# A nanobody against the ATP synthase epsilon chain

The starting design is a 116-residue nanobody that lies across several strands of the ATP synthase epsilon chain from an Elusimicrobiota bacterium. Nothing here is measured in a laboratory: structures and outcomes alike are computed predictions.

Target sequence: MNKLLLTILTPNRVLVENLEVESITIPAWDGEMCVLPGHIPYMAQLREGILKYKNGTDEEYISIFWGFFEVYKNKVTILAEDANTPKEIDEEKTRQEYQRAKDALISGGKKESMDELEAQMKKMMINLKLMNIRPKKKNN

Starting nanobody: QVQLQESGGGLVQAGGSLRLSCAASGNTSSIFLTGWYRQAPGKEREFVAGITERLTSYADSVKGRFTISRDNAKNTVYLQMNSLKPEDTAVYYCAALLRLNIRLYWGQGTQVTVSS

Backbone model:
Amino acid sequence: MNKLLLTILTPNRVLVENLEVESITIPAWDGEMCVLPGHIPYMAQLREGILKYKNGTDEEYISIFWGFFEVYKNKVTILAEDANTPKEIDEEKTRQEYQRAKDALISGGKKESMDELEAQMKKMMINLKLMNIRPKKKNN
Amino acid sequence: QVQLQESGGGLVQAGGSLRLSCAASGNTSSIFLTGWYRQAPGKEREFVAGITERLTSYADSVKGRFTISRDNAKNTVYLQMNSLKPEDTAVYYCAALLRLNIRLYWGQGTQVTVSS
Repeated sequence: MNKLLLTILTPNRVLVENLEVESITIPAWDGEMCVLPGHIPYMAQLREGILKYKNGTDEEYISIFWGFFEVYKNKVTILAEDANTPKEIDEEKTRQEYQRAKDALISGGKKESMDELEAQMKKMMINLKLMNIRPKKKNN
Repeated sequence: QVQLQESGGGLVQAGGSLRLSCAASGNTSSIFLTGWYRQAPGKEREFVAGITERLTSYADSVKGRFTISRDNAKNTVYLQMNSLKPEDTAVYYCAALLRLNIRLYWGQGTQVTVSS
């Protein structure tokens, strides 16, 4: 079976390197797209969202916030400014920080700090969405 | 880190051509993508064209008129701009995305002005 080779890089680490997968669903700038073996050469900016990759019955989900990707001869390279797996997210802490940011936004302030607060809230929303798709196990 | 130096901007009549250059220095072997962005007064900075080792990509507004290319020996990326329109007037910025430090490094910008 033809497979893709997936590599996902962030500034701090190589999250995935040359992983054989059957499909990748990417939050591309102009819309979500699915990449399969034989995909034409393609490059685009990512938007924030959730990346999914599959191999057989294994499905993995990753939050992505900004970056670029390249598809070339079944190699898919994802360069992300930040990316998180479900196990890396503390859901309870994220919900608490989201609520704190929401309260601060309601109280008002300088436009610049409000814009940054909204950006942080957007990141937290994506991570919380990731947890709804692939929630952390309890009692581990 | 990388430093980027643009050149080749200027004033040109509509229908004319310009070639922009972006010379890179520093940690150039880490560059994944080099590209051109532009910013017209009062507008957001927008993607124009980009090049990796394998691919080129263009904004729809410039396809067929602009060509990006690379000279690896000189660590320089070019933007050939043909059939220029007044709408192409902007400050053009070179940007580089490094493989391991995922953010854009920017040049200082070069002004392109297309007169009627």

Numbering runs sequentially along each chain rather than by an antibody scheme. In the binder's CDR1 loop, Phe32 rests against target Glu70 and Leu79, and Leu33 against target Met43 and Phe68. CDR2 covers target Pro41 to Met43 and Tyr72, and makes polar contacts with Glu70. CDR3 lays Leu97, Ile102 and Leu104 over a largely nonpolar target surface that includes Pro11, Trp66, Phe68 and Leu79.

Each variant is built on and compared with the current lead, the best design up to that point.

## 1. R54H

Binder Arg54, in CDR2, lies against target Glu70 and Tyr72 and forms a salt bridge with the glutamate. Given R54H, binding is expected to improve, and the variant becomes the current lead. His54 keeps both neighbours and hydrogen-bonds to Glu70. A compact ring may satisfy the carboxylate while giving up less flexibility than arginine must.

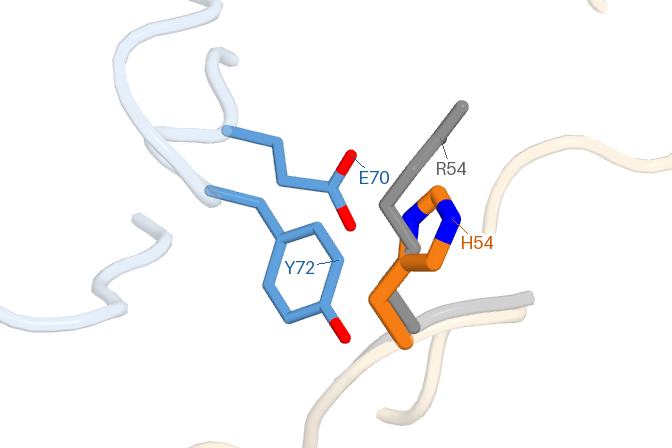
R54H is shown with the old side chain in gray, the new one in orange, and target Glu70 and Tyr72 in blue. In every panel, a dashed line is a polar contact in that particular model; the discussion ignores those that don't recur across predictions.

## 2. I102F/L104I

In CDR3, Ile102 contacts target Leu9, Thr10, Pro11, Leu79 and Ala80, while Leu104 meets target Trp66. Relative to the current lead, predicted binding deteriorates, and the pair is dropped. Phe102 trades target Leu9 and Thr10 for Trp66, Gly67 and Glu81, and Ile104 stays on Trp66. Binder Leu97 loses Trp66, and His54 loses a hydrogen bond to Glu70. The ring may be too large for isoleucine's niche, though neither substitution is isolated.

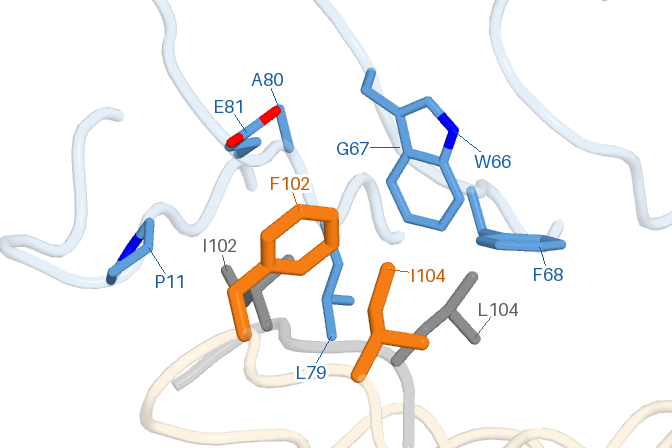
I102F/L104I is shown with target Pro11, Trp66, Leu79 and neighbours.

## 3. G50S/L55F

In CDR2, Gly50 grazes target Met43, and Leu55 sits against target Pro41, Tyr42, Met43 and Glu70. For this variant, computed affinity declines sharply, and the current lead stands. The nanobody can no longer be placed reliably, so its contacts are unknown. Crowding by a rigid ring at position 55 is one possible cause.

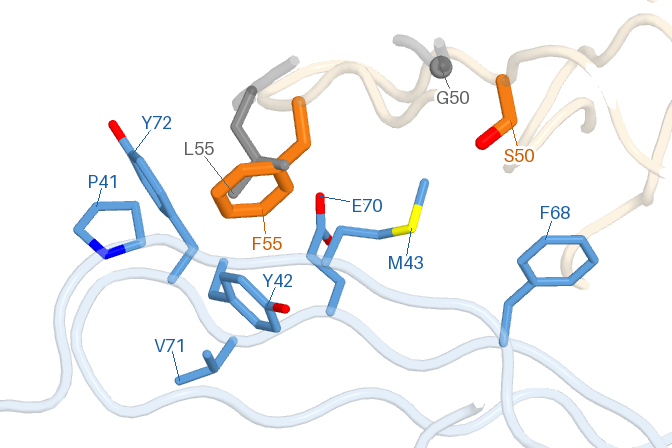
G50S/L55F is shown with target Pro41, Tyr42, Met43, Glu70 and neighbours.

## 4. L97I/L104M

Binder Leu97 spans target Trp66, Phe68 and Leu79, and binder Leu104 shares Trp66. The prediction is that L97I/L104M greatly weakens binding, so neither is kept. Ile97 reaches only Phe68, Met104 touches Trp66 and Phe68, and binder Ile102 loses target Leu9. Both substitutions remain hydrophobic, which suggests that shape matters here as well as nonpolar character.

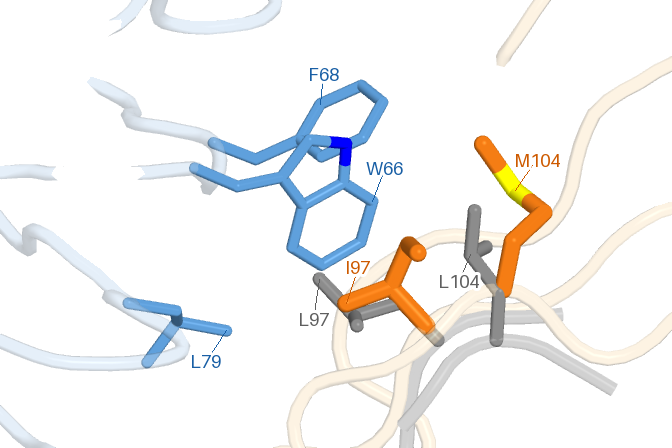
L97I/L104M is shown with target Trp66, Phe68 and Leu79.

## 5. S57F/N101M

Ser57 in CDR2 brushes target Met43, and Asn101 in CDR3 brushes target Pro11. Given S57F/N101M, binding is expected to be much diminished, and the pair is discarded. No dependable arrangement of the complex emerges. These lightly touching positions may lack room for larger nonpolar groups, but there are no contacts to confirm it.

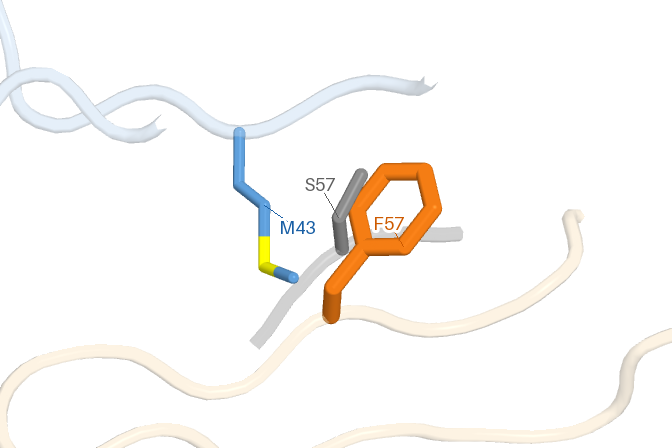
S57F is shown beside target Met43.

## 6. L55Y

Tyrosine replaces binder Leu55, which contacts target Pro41, Tyr42, Met43 and Glu70. Against the current lead, modelled binding deteriorates severely, and leucine stays. The binding geometry becomes uncertain, and here a single substitution is responsible. Together with the Phe55 variant, this suggests that the site accommodates aromatic rings poorly.

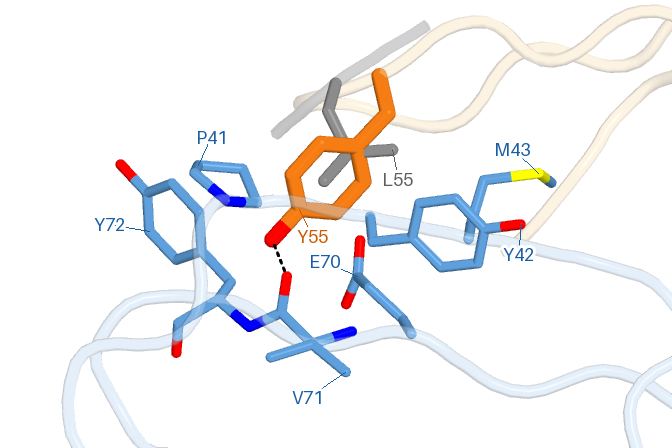
L55Y is shown with target Pro41 to Met43 and Glu70 to Tyr72.

## 7. S57F/L104N

Binder Ser57 lies at the edge of target Met43, and binder Leu104 leans on target Trp66. For this variant, predicted affinity declines steeply, and neither substitution is retained. Again the complex has no trustworthy structure. Phe57 is suspect because it also occurs in variant 5, but placing a polar amide beside the tryptophan could be costly too.

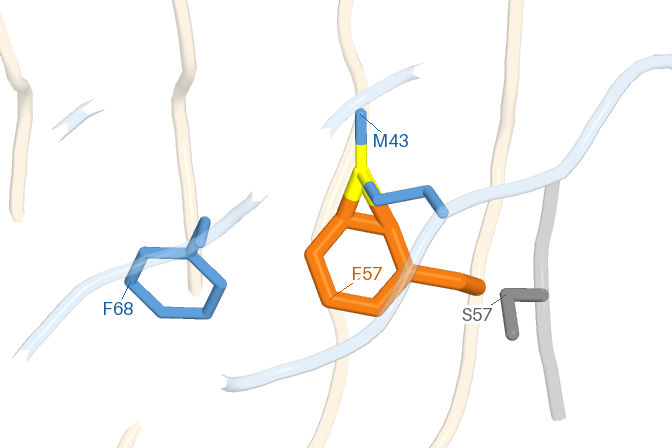
S57F is shown with target Met43 and Phe68.

## 8. T52S/S57G

In CDR2, Thr52 touches target Met43 and hydrogen-bonds to target Glu70, while Ser57 skims Met43. The forecast is that binding stays about the same, and the current lead is retained. Ser52 keeps the hydrogen bond but leaves Met43, which Gly57 still skims. Binder Phe47 gains contact with target Phe68, and His54 loses a hydrogen bond to Glu70. The hydroxyl may be the useful part of Thr52, or gains and losses may cancel.

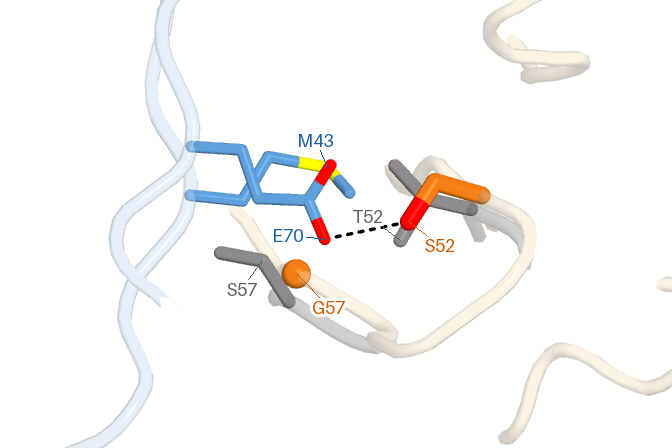
T52S/S57G is shown with target Met43 and Glu70.

## 9. G50N/L55M

Binder Gly50 scarcely reaches target Met43, while binder Leu55 covers target Pro41 to Met43 and Glu70. Given G50N/L55M, expected binding is essentially unaltered, and the pair is not adopted. Met55 keeps leucine's partners and adds target Tyr72. Asn50 settles against Met43 as binder Leu33 loses it. Flexible methionine probably adapts to a space that rings cannot.

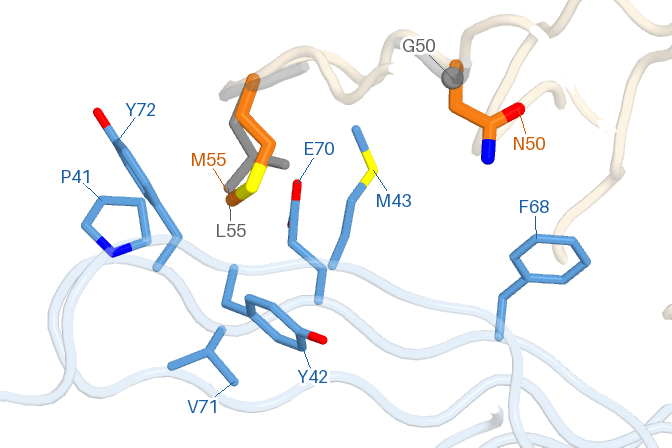
G50N/L55M is shown with target Met43, Glu70, Tyr72 and neighbours.

## 10. L33I/L55R

Leu33 in CDR1 bridges target Met43 and Phe68, and Leu55 in CDR2 adjoins target Pro41 to Met43 and Glu70. Relative to the current lead, computed binding deteriorates greatly, and the variant is set aside. No reliable placement is found. Although Glu70 offers an opposite charge, arginine may be hard to bury here; the altered branching at position 33 could also contribute.

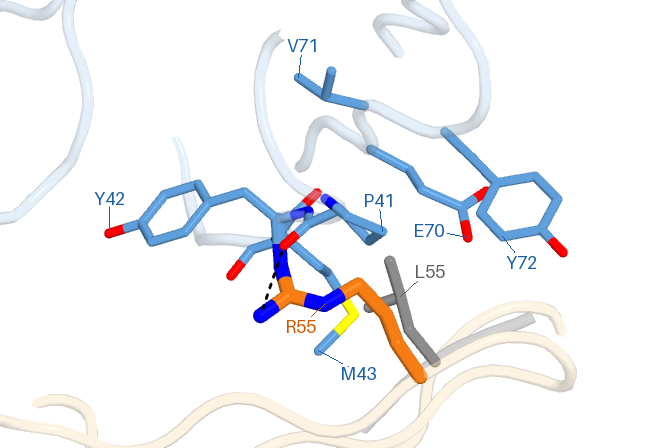
L55R is shown with target Pro41 to Met43 and Glu70 to Tyr72.

## 11. S57N

Binder Ser57 makes only glancing contact with target Met43. For the S57N variant, predicted affinity holds roughly steady, so the current lead keeps serine. Asn57 rests against Met43 and hydrogen-bonds to its backbone. The new bond may only repay the cost of stripping water from the polar groups.

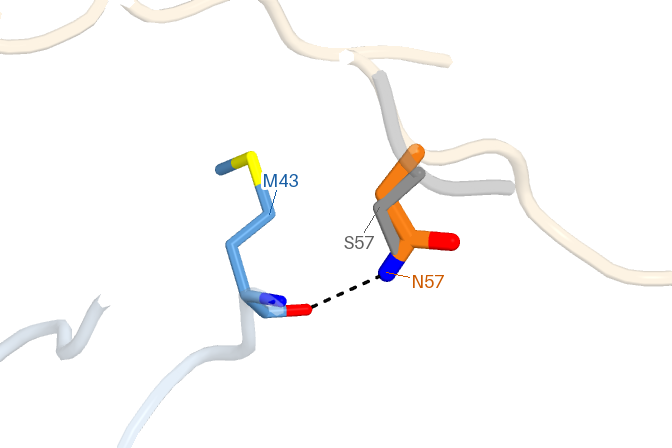
S57N is shown beside target Met43.

## 12. L33Y/L55D

Binder Leu33 and Leu55 share target Met43, the first also touching target Phe68 and the second Pro41, Tyr42 and Glu70. The prediction is that L33Y/L55D weakens binding severely, and both leucines remain. The model cannot settle how the chains meet. Asp55 might repel Glu70, and Tyr33 might crowd its site, but these effects cannot be separated.

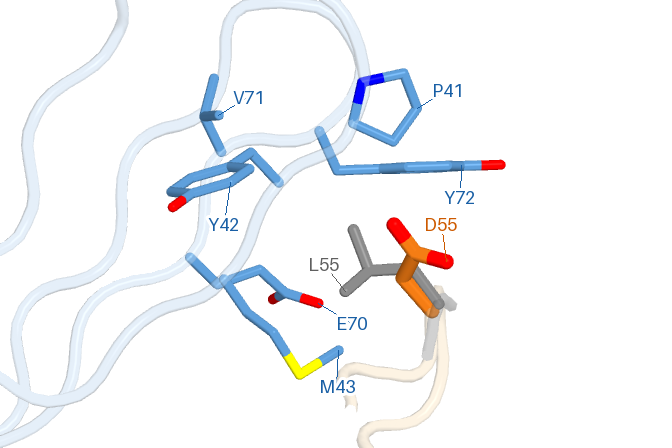
L55D is shown with target Pro41 to Met43 and Glu70 to Tyr72.

## 13. L55A/S57N

Binder Leu55 reaches from target Pro41, Tyr42 and Met43 across to Glu70, and binder Ser57 grazes Met43. Given L55A/S57N, binding is expected to improve, and both join His54 in the current lead. Ala55 retains Pro41 to Met43 but releases Glu70, while Asn57 again bonds to the Met43 backbone. Since S57N alone changes little, the gain appears to need alanine, by itself or with Asn57. A smaller side chain may let the loop sit more comfortably.

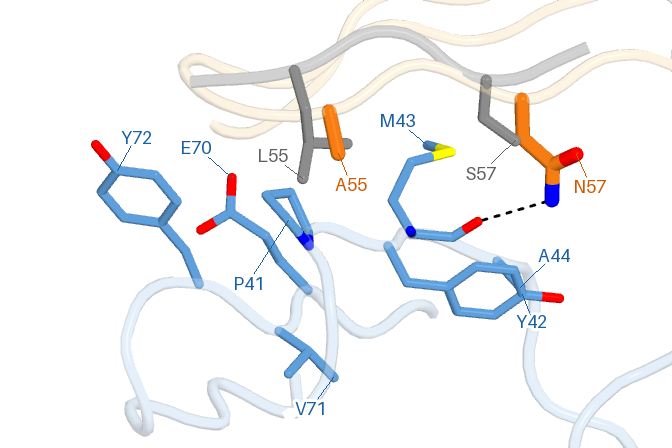
L55A/S57N is shown with target Pro41 to Ala44 and Glu70 to Tyr72.

## 14. F32L

In CDR1, Phe32 spreads over target Glu70, Thr77 and Leu79. Compared with the current lead, predicted binding deteriorates, and phenylalanine is kept. Leu32 contacts only Leu79. The broad, flat ring probably covers neighbouring strands in a way that leucine cannot.

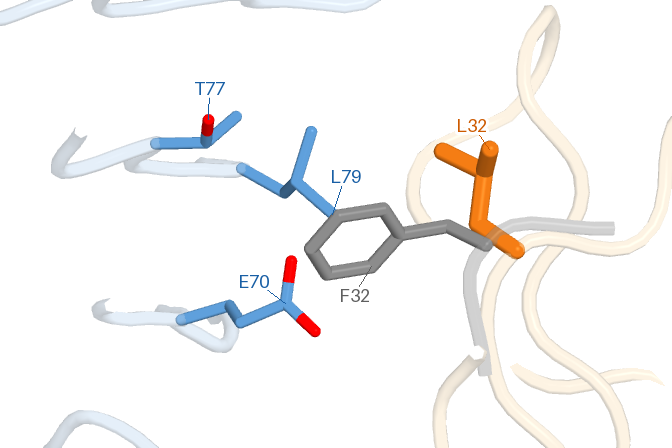
F32L is shown with target Glu70, Thr77 and Leu79.

## 15. L97S/L98A

In CDR3, Leu97 contacts target Trp66, Phe68 and Leu79, whereas Leu98 has no consistent target partner. For this variant, modelled affinity declines, and the pair is dropped. Ser97 retains only Phe68, and Ala98 just reaches Leu79. Binder Ile102 shifts from target Leu9, Thr10 and Pro11 to Trp66 and Glu81. Losing nonpolar bulk may let the loop slip.

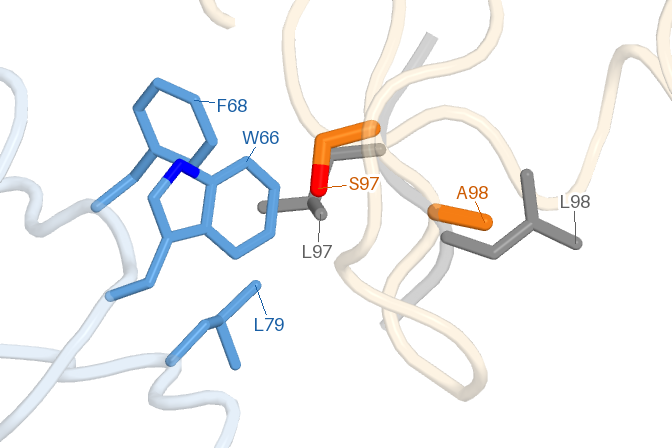
L97S/L98A is shown with target Trp66, Phe68 and Leu79.

## 16. H54V/L97G

Binder His54 touches target Tyr72 and hydrogen-bonds to target Glu70 through both backbone and side chain. Binder Leu97 meets target Trp66, Phe68 and Leu79. The forecast is much weaker binding, and the current lead stands. Val54 keeps its neighbours without the hydrogen bonds, and Gly97 makes no lasting contact. Binder Phe32 and Ile102 lose target Thr77 and Thr10, respectively. Weakening two loops together probably explains the size of the loss.

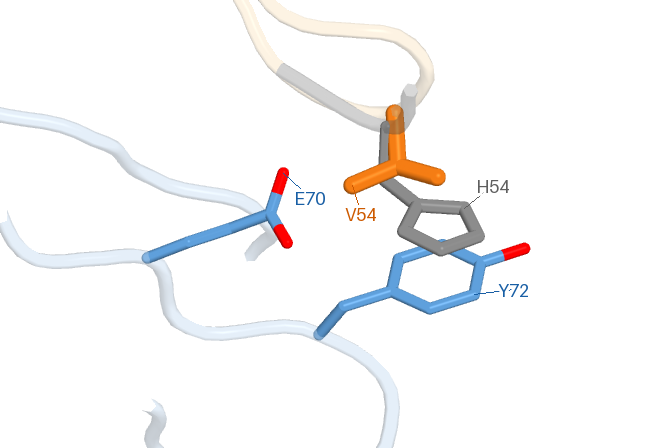
H54V is shown with target Glu70 and Tyr72.

## 17. G50W/I102H

Binder Gly50 lightly touches target Met43, and binder Ile102 nestles among target Leu9, Thr10, Pro11, Leu79 and Ala80. Given G50W/I102H, expected binding is greatly diminished, and neither is carried forward. The complex is too uncertain to assign contacts. Tryptophan may overfill glycine's space, and polar histidine may suit the mostly nonpolar niche poorly.

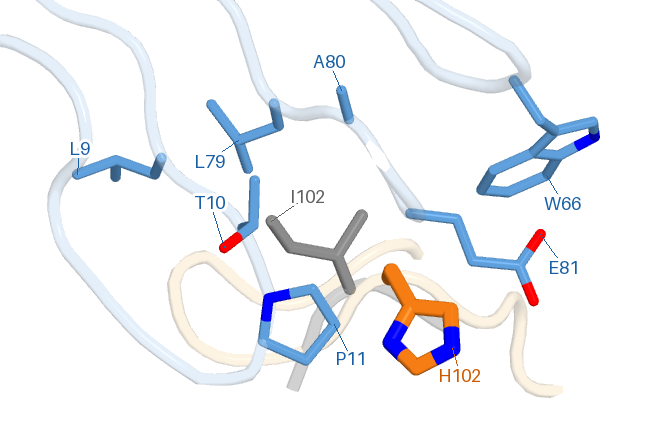
I102H, laid onto the earlier design's pose, is shown with target Leu9 to Pro11, Trp66 and Leu79 to Glu81.

## 18. L33V/I102V

Binder Leu33 contacts target Met43 and Phe68, and binder Ile102 contacts target Leu9 to Pro11, Leu79 and Ala80. Relative to the current lead, predicted binding improves, and both substitutions are adopted. Val33 keeps both partners, Val102 gives up only Ala80, and binder Phe32 gains target Phe68 and Phe69. Trimming may allow a closer fit, though neither valine can be credited alone.

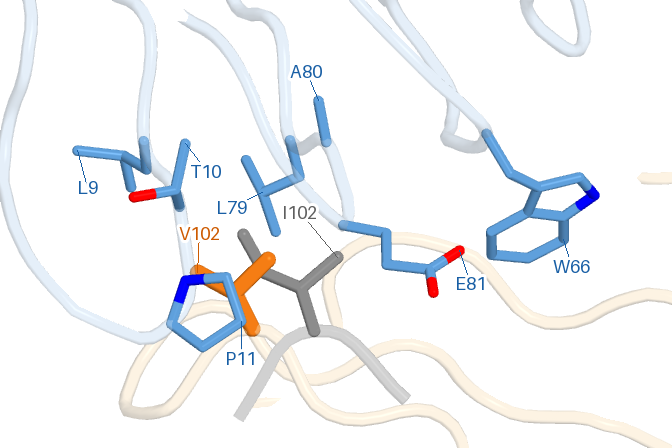
I102V is shown with target Leu9 to Pro11, Trp66 and Leu79 to Glu81.

## The resulting design

The best design overall is variant 18, which carries L33V/R54H/L55A/S57N/I102V and is predicted to bind far better than the start.

Final nanobody: QVQLQESGGGLVQAGGSLRLSCAASGNTSSIFVTGWYRQAPGKEREFVAGITEHATNYADSVKGRFTISRDNAKNTVYLQMNSLKPEDTAVYYCAALLRLNVRLYWGQGTQVTVSS

Its interface is modelled with confidence and includes the framework: binder Tyr37 hydrogen-bonds to target Gln45, and binder Phe47 meets target Phe68. Binder Asp60 lies near target Asp30, a possible repulsion that no variant tests.

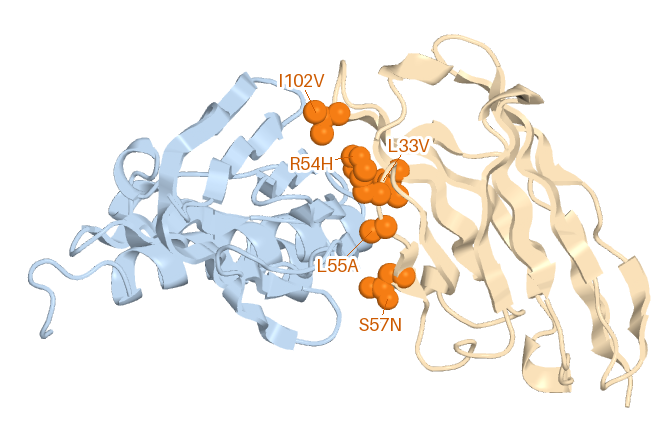
The final complex shows the target in pale blue, the binder in pale orange, and side chains that differ from the start as orange spheres.

## What this target wants from a binder

Over target Phe68 and Leu79, the predictions favor a broad aromatic ring at binder position 32 and leucine at 97, with Leu104 covering target Trp66. Compact aliphatic side chains suit binder position 33, beside target Met43, and position 102, beside target Leu9 to Pro11; a pair of valines fares best.

Around target Glu70, they favor hydrogen-bond donors, namely a hydroxyl at binder position 52 and histidine at 54, with no need for the original salt bridge. Along target Pro41 to Met43, they favor alanine at binder position 55 together with asparagine at 57.

The clearest things to avoid are tyrosine at 55 and replacing the ring at 32 with leucine, each tested alone. Paired substitutions also caution, less directly, against charge or phenylalanine at 55, aromatic rings at 50, 57 or 102, and shortening or rebranching Leu97.